The target is a Synechococcus protein of the HI0074 family of nucleotidyltransferase substrate-binding proteins, and the sequence used may cover only one domain of it. The site is largely helical, mixing charged and polar side chains with aliphatic ones. The binder is a 113-residue nanobody (VHH), numbered sequentially rather than by an antibody scheme. All structures and binding effects described here are computed, not measured.

Target sequence: MAESDVRWLQRLENYGRALGTLERAIQLAQTRALSELEQQGLIQAFEFTHELSWLLLKDFLVNQGVSGISGSRDAVREAVVRELLPAGTETTWMAMIRSRNLTSHSYNPAIAREIADLIVSQSIDALQALQQELQRRAAPPC

Starting nanobody: EVQLVESGGGVVQPGGSLRLSCVASRISISDLIIAWYRQTPGNQRDWLATITMKGSTSYADSVKGRFTVSRDNAKNTVYLQMNSLRPEDTALYYCRDLGYEYWGQGTLVTVSS

This is the structural model for those sequences.
């Protein structure tokens, strides 16, 4: 078996663990205000989950014979073209890339607070939908 | 992609004022975190001021009290109001969307008698 034949399944497992951590952080934020330290933890969980999300897309697409995916924008665009991601969600995925870029400025407390709020309000549905879709595709056909 | 255009630069006497504009296209300015920078020849770009999505502002010590960043969502514009200008404020001024890392062409401010 070629190494690429199993890589996206391993990535999906790792993605699920990262997404679980992000989900717990978002749930905490929905029950009370986060401390500055907790905001950084939420931001880090988002950074890691988002990184794994586009690497997961890339690994799946490579397994399907796609080449030339060099970054997160490429992975999202190709995933939409191949109906791995719904076409109506491309703007959401591009917004997450913007949010990920903003996290490099999280040393500023006002920016960190606003990024944390943005992550809580915008990101989780698309990330959960990706997990669900690839779990569906990982299931054996009957 | 976000497109940002700076304007409002010019020549002004010491002690004078200018207002710079940063106009966004293809996205609402209220969804951006906008920072102003300036650059003199041979130097790196210096950060001056930031306005966040919710309107929080911050300033470099060198301009605090003299410069004010503000936003007009109806005009899709961020402003930099520069008061009590000094010759050392002479520079090329840029606005930047921190989420995209795009730099505009800049607008030149010259403070001279």
């Amino acid at each position: 078996m070629a190494e690429s034949d199993v890589r996206w399944l391993q990535r999906l497992e790792n993605y699920g663990r990262a997404l679980g951590t992000l989900e717990r952080a978002i749930q905490l934020a929905q029950t009370r205000a986060l401390s500055e330290l907790e905001q950084q933890g939420l931001i880090q969980a988002f950074e890691f989950t988002h990184e794994l999300s586009w690497l997961l897309l890339k690994d799946f697409l490579v397994n399907q014979g796609v080449s030339g995916i060099s970054g997160s924008r490429d992975a999202v665009r190709e995933a939409v073209v191949r109906e791995l991601l719904p076409a109506g969600t491309e703007t959401t995925w591009m917004a997450m890339i913007r949010s990920r870029n903003l996290t490099s400025h999280s040393y500023n407390p006002a920016i960190a607070r606003e990024i944390a709020d943005l992550i809580v309000s915008q990101s989780i549905d698309a990330l959960q939908a990706l997990q669900q879709e690839l779990q569906r595709r990982a299931a054996p056909p009957c | 992609e976000v497109q940002l255009v700076e304007s409002g630069g010019g020549v002004v006497q010491p002690g004078g004022s200018l207002r710079l504009s940063c106009v966004a296209s293809r996205i609402s300015i209220s969804d951006l975190i906008i920072a102003w920078y300036r650059q003199t020849p041979g130097n790196q770009r210096d950060w001056l001021a930031t306005i966040t999505m919710k309107g929080s502002t911050s300033y470099a010590d060198s301009v605090k009290g003299r410069f004010t960043v503000s936003r007009d969502n109806a005009k899709n514009t961020v402003y930099l109001q520069m008061n009590s200008l000094r010759p050392e404020d002479t520079a090329l001024y840029y606005c930047r969307d921190l989420g995209y890392e795009y730099w505009g062409q800049g607008t030149l401010v010259t403070v001279s008698s």

In the starting model, binder I33 in CDR1 rests against target L102 and I111. CDR2 gathers around target E114, which forms hydrogen bonds with binder T52 and the backbone of binder M53 and K54. M53 also lies against target L118, and K54 forms a salt bridge with target D117. In CDR3, binder D97 pairs with target R98, binder L98 leans on target H105, and the backbone of binder G99 hydrogen-bonds to target N101. Every mutation below is in the binder and is made on the current lead, initially this starting design.

Under T50→Q, interaction with the target is predicted to be essentially unaffected. T50, in CDR2, only grazes target I111. The longer glutamine also reaches target N108, but both contacts are marginal, and its amide apparently finds no useful partner. The starting design remains the current lead.

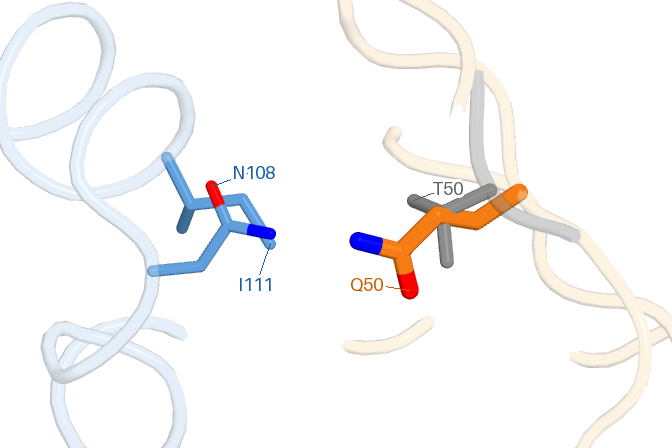
Binder T50→Q beside target N108 and I111, with the old side chain in gray, the new one in orange and target residues in blue. These views use one predicted model apiece and draw its polar contacts as dashes; the text follows the consensus of the predictions, so the two can differ.

The I27→Q mutant is computed to bind better than the current lead. Position 27 is in CDR1, at the fringe of the interface, where isoleucine and glutamine alike only brush target R98. A polar side chain may suit this charged edge better than a hydrophobic one, but the contacts themselves do not explain the gain. Q27 is carried forward.

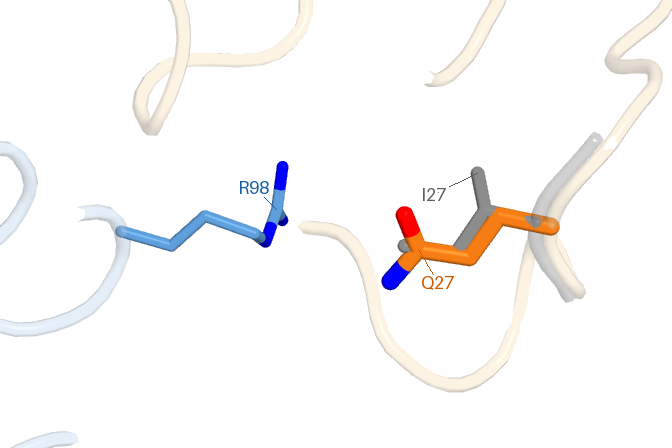
Binder I27→Q near target R98.

Carrying I33→V + K54→R, the binder is expected to attach more firmly. Valine, though smaller, keeps the CDR1 contacts with target L102 and I111. In CDR2, arginine retains the lysine's interactions with target E114 and its salt bridge to target D117, and now also packs against D117. Elsewhere, binder E1 loses a salt bridge to target R73, and binder T52 no longer packs against E114. The broad guanidinium group may fit the acidic patch better, but the gain cannot be assigned to either mutation alone. Both enter the current lead.

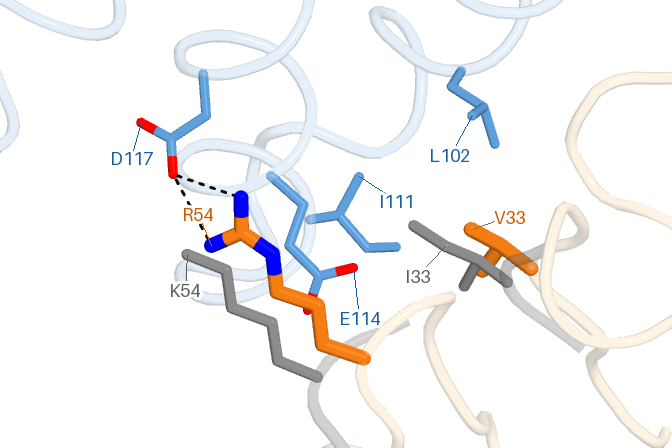
Binder I33→V + K54→R with target L102, I111, E114 and D117.

For the M53→N mutant, predicted binding deteriorates sharply. M53 lays its flexible, nonpolar side chain against target E114 and L118 while its backbone hydrogen-bonds to E114. With asparagine, the complex cannot be modelled reliably, so no new contacts can be described. A short, polar amide is probably a poor substitute against a leucine surface. M53 is retained.

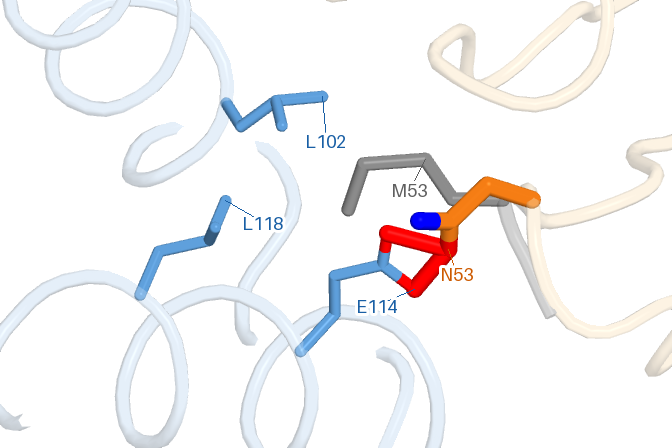
Binder M53→N with target L102, E114 and L118.

With L32→S + R54→K, predicted affinity goes down. In CDR1, serine turns a glancing contact with target R98 into a hydrogen bond, and binder Y100 also gains a hydrogen bond and packing with that arginine. Lysine keeps the salt bridge to target D117 but gives up the packing against it. That loss may contribute, as may removal of the leucine, and the two are not separated here. The added hydrogen bonds do not yield a better design, and neither mutation is kept.

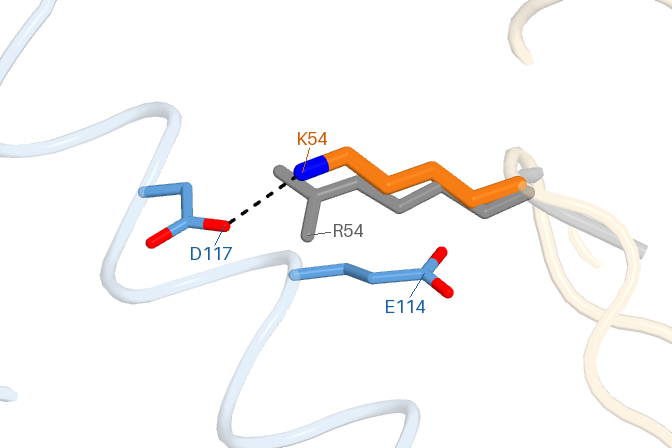
Binder R54→K with target E114 and D117.

For Q27→I + S56→G, the prediction is weakened binding relative to the current lead. The restored isoleucine has no stable contact with the target, whereas glutamine brushes target R98. Glycine removes the light CDR2 contacts of S56 with target A110 and E114 and may loosen the loop. The result agrees with the earlier preference for Q27, so the effect of G56 itself is uncertain. The current lead is unchanged.

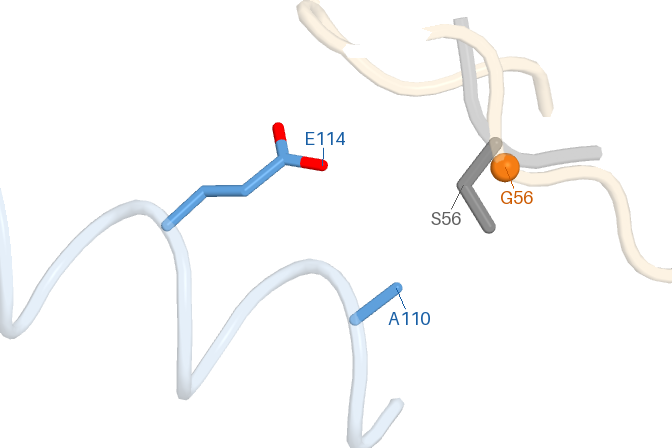
Binder S56→G near target A110 and E114.

Under R54→N, interaction with the target is predicted to be strongly disfavored. Asparagine preserves the backbone hydrogen bond and packing with target E114, and adds a side-chain hydrogen bond to it. However, it is short and neutral, and both the salt bridge and the packing with target D117 disappear. This single mutation suggests that reaching D117 with a positive charge matters more than further hydrogen bonding to E114. R54 stays.

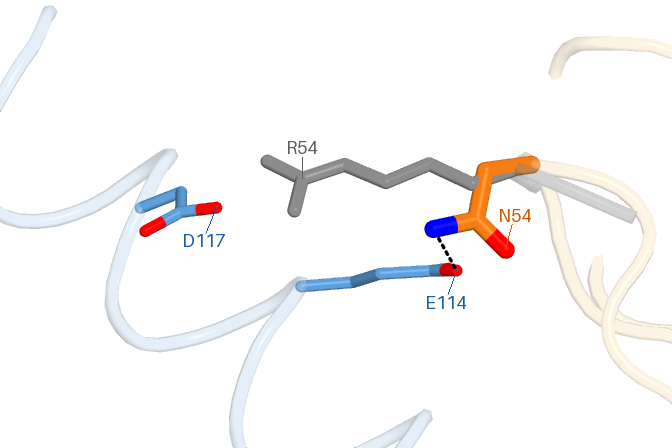
Binder R54→N with target E114 and D117.

The M53→I mutant is computed to bind far worse than the current lead. Isoleucine keeps both kinds of contact with target E114 but loses target L118, while neighboring binder T52 gains packing against target A110 and E114. Taken with the asparagine result, this implies that hydrophobicity alone is insufficient. The long, unbranched methionine seems to reach L118 where the shorter, β-branched isoleucine cannot, and it is again retained.

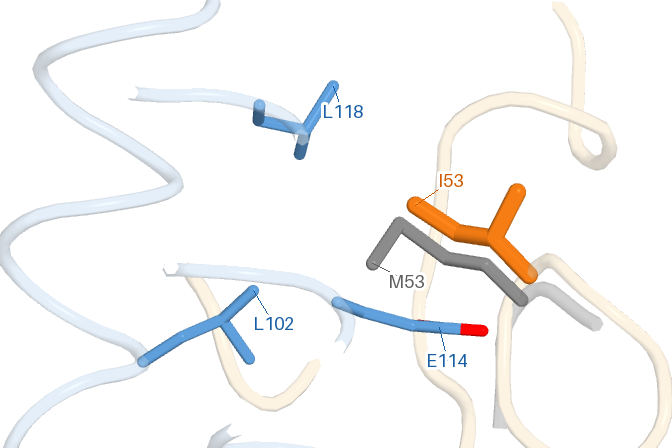
Binder M53→I with target L102, E114 and L118.

Carrying S58→L, the binder is expected to attach less firmly. S58, in CDR2, is only just in contact with target N108, a loop residue. Leucine packs against it more fully, and binder T52 regains packing with target E114. These added contacts do not account for the decline, although a nonpolar group beside a polar amide may be a poor match. The mutation is dropped.

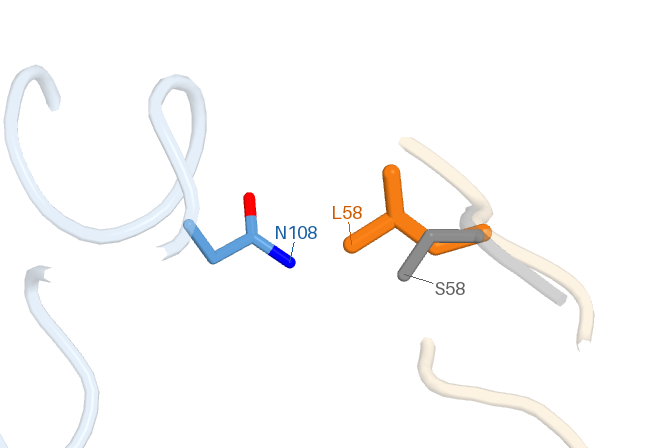
Binder S58→L beside target N108.

For the T52→R mutant, predicted binding falls steeply. The compact threonine hydrogen-bonds to target E114, and the arginine mutant yields no dependable bound structure. Although a positive charge might seem suited to a glutamate, arginine is probably too large for a position so close to the target helix. The current lead keeps T52.

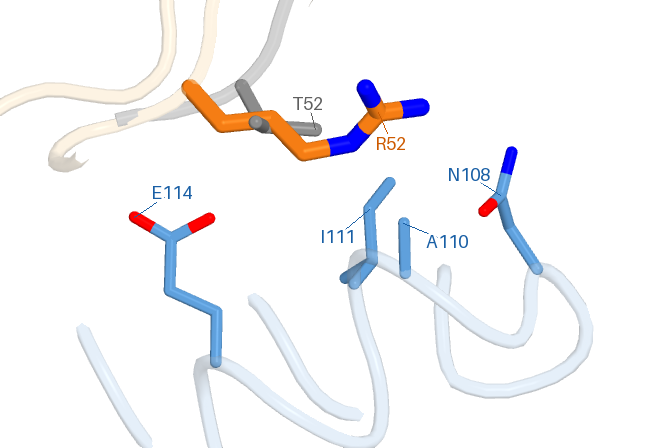
Binder T52→R among target N108, A110, I111 and E114.

With R54→S, predicted affinity drops by a large margin. Serine hydrogen-bonds to target E114 through both backbone and side chain, but it loses the packing against E114 and all contact with target D117. As with asparagine, a short neutral donor appears unable to replace the long cationic side chain, and the mutant is set aside.

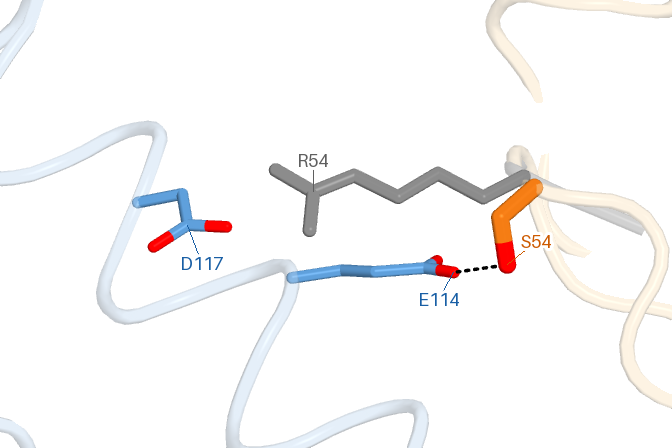
Binder R54→S with target E114 and D117.

For R54→H + G99→N, the prediction is greatly weakened binding. The original residues engage separate parts of the site, R54 at target E114 and D117, and the G99 backbone at target N101. No trustworthy placement is obtained for the mutant. Histidine is shorter than arginine and mostly neutral, while asparagine adds bulk to CDR3 where there was no side chain. Either could be responsible, and neither is adopted.

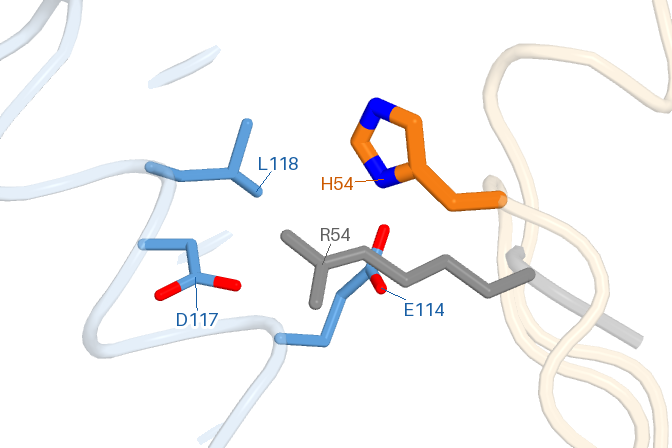
Binder R54→H with target E114, D117 and L118.

Under R54→S + E101→A, interaction with the target is predicted to be heavily disfavored. Serine again hydrogen-bonds to target E114 and forfeits target D117. In CDR3, alanine removes the faint contact between binder E101 and target N101. Because R54→S alone already causes a large predicted loss, the result shows only that E101→A does not rescue it. The current lead stands.

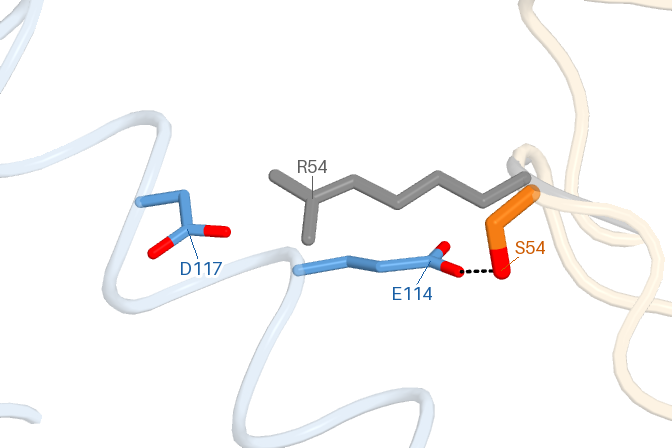
Binder R54→S, from the R54→S + E101→A mutant, with target E114 and D117.

The T52→D + R54→K mutant is computed to bind much worse than the current lead. The complex is too uncertain to show what replaces the contacts of T52 and R54 with target E114 and D117. Lysine forms the D117 salt bridge in earlier models, so suspicion falls on aspartate, which would put a negative charge where threonine hydrogen-bonds to a glutamate. That repulsion is plausible but is not tested in isolation. Both mutations are discarded.

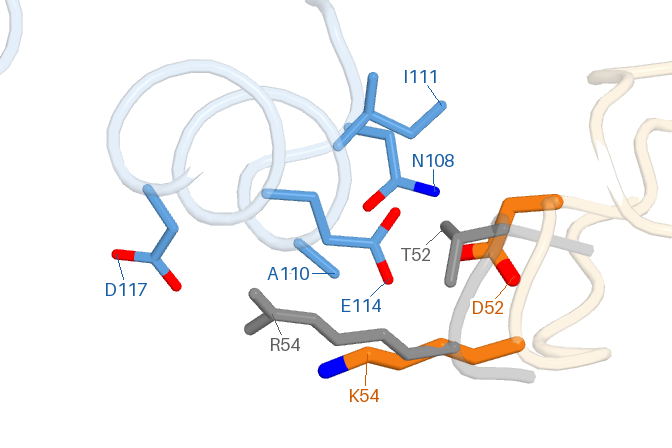
Binder T52→D + R54→K with target N108, A110, I111, E114 and D117.

Carrying G99→A, the binder is expected to attach more firmly. Alanine keeps the backbone hydrogen bond to target N101 and adds packing against target R98 and L102. Nearby in CDR3, binder L98 gains a backbone hydrogen bond to target H105, and binder Y100 gains a hydrogen bond to target R73. The methyl group probably fills a small gap and may also steady the loop. This mutant becomes the current lead.

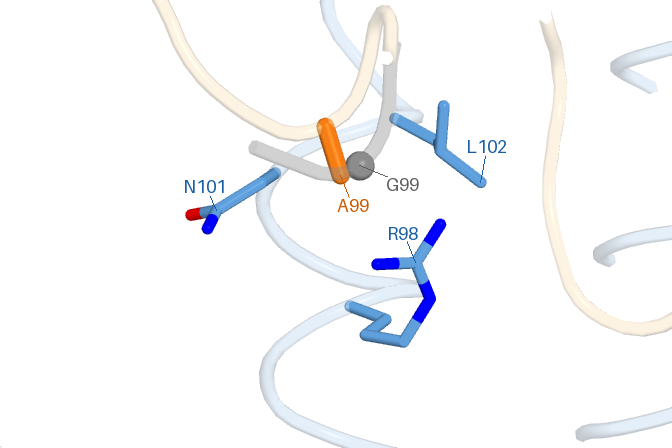
Binder G99→A with target R98, N101 and L102.

For the L32→I + D97→G mutant, predicted binding deteriorates markedly. Isoleucine loses the slight contact of L32 with target R98, and glycine abolishes the salt bridge from D97 to the same arginine. Binder Y100 now packs against target R98, but its hydrogen bond to target R73 is lost, as is that from binder L98 to target H105. Removing the charge pair and loosening CDR3 is the likelier cause, although the mutations are not separated. Neither is carried forward.

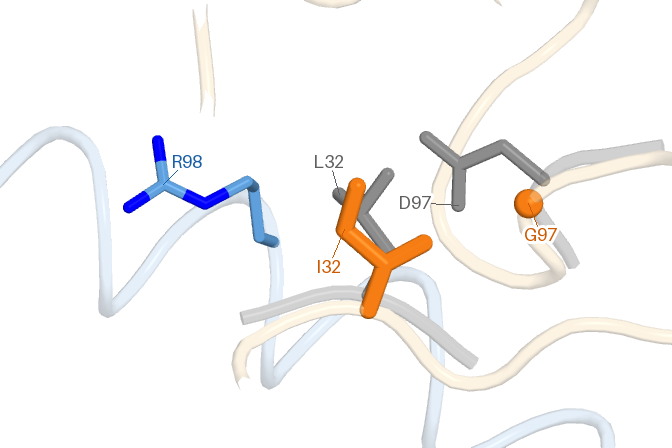
Binder L32→I + D97→G near target R98.

With A99→L, predicted affinity goes down sharply. Alanine sits against target R98 and L102 with its backbone bonded to target N101, whereas the leucine mutant gives no credible docked arrangement. The series of glycine, alanine and leucine suggests a space that accepts a methyl group but not a large branched side chain. A99 is retained.

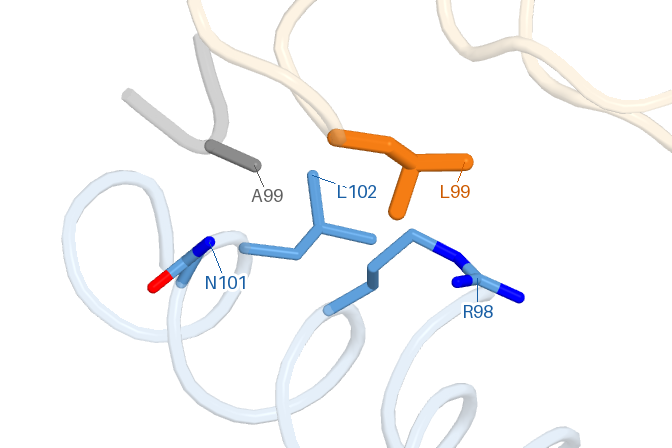
Binder A99→L with target R98, N101 and L102.

The best design overall carries I27→Q + I33→V + K54→R + G99→A. It is predicted to bind far better than the starting nanobody, and its interface is modelled with confidence. That model also shows the backbone of binder D31 hydrogen-bonded to target R98, binder T52 packed against target E114, and binder R54 close to the like-charged target R113.

Final nanobody: EVQLVESGGGVVQPGGSLRLSCVASRQSISDLVIAWYRQTPGNQRDWLATITMRGSTSYADSVKGRFTVSRDNAKNTVYLQMNSLRPEDTALYYCRDLAYEYWGQGTLVTVSS

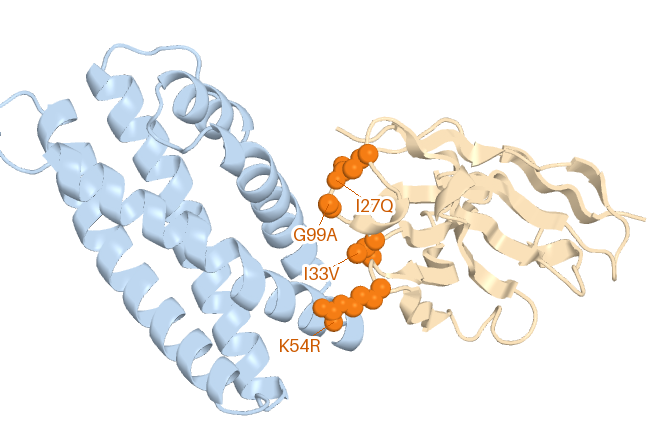
The whole final complex, with the target in pale blue, the binder in pale orange and the side chains that differ from the start as orange spheres.

For this target, the predictions favor an interface carried by CDR2 and CDR3. In CDR2, they call for a small hydrogen-bonding residue such as threonine at position 52 beside target E114, methionine at 53 to reach target L118, and a long cation at 54 to pair with target D117. Arginine appears preferable to lysine there, though the two are compared only alongside other mutations. In CDR3, the favored arrangement has aspartate at 97 opposite target R98, leucine at 98 against target H105, alanine at 99 against target R98 and L102, and tyrosine at 100 bonded to target R73. The roles of binder L98 and Y100 rest on modelled contacts alone. CDR1 adds an aliphatic residue at 33 against target L102 and I111, and glutamine is preferred to isoleucine at 27.

The predictions argue against bulky side chains at binder positions 52 and 99, shorter or β-branched ones at 53, short neutral ones at 54 and leucine at 58. With less certainty, they also disfavor an acid at 52 and loss of the acid at 97. Extra hydrogen bonds or packing nearby do not make up for losing contact with target D117 or L118 in these models.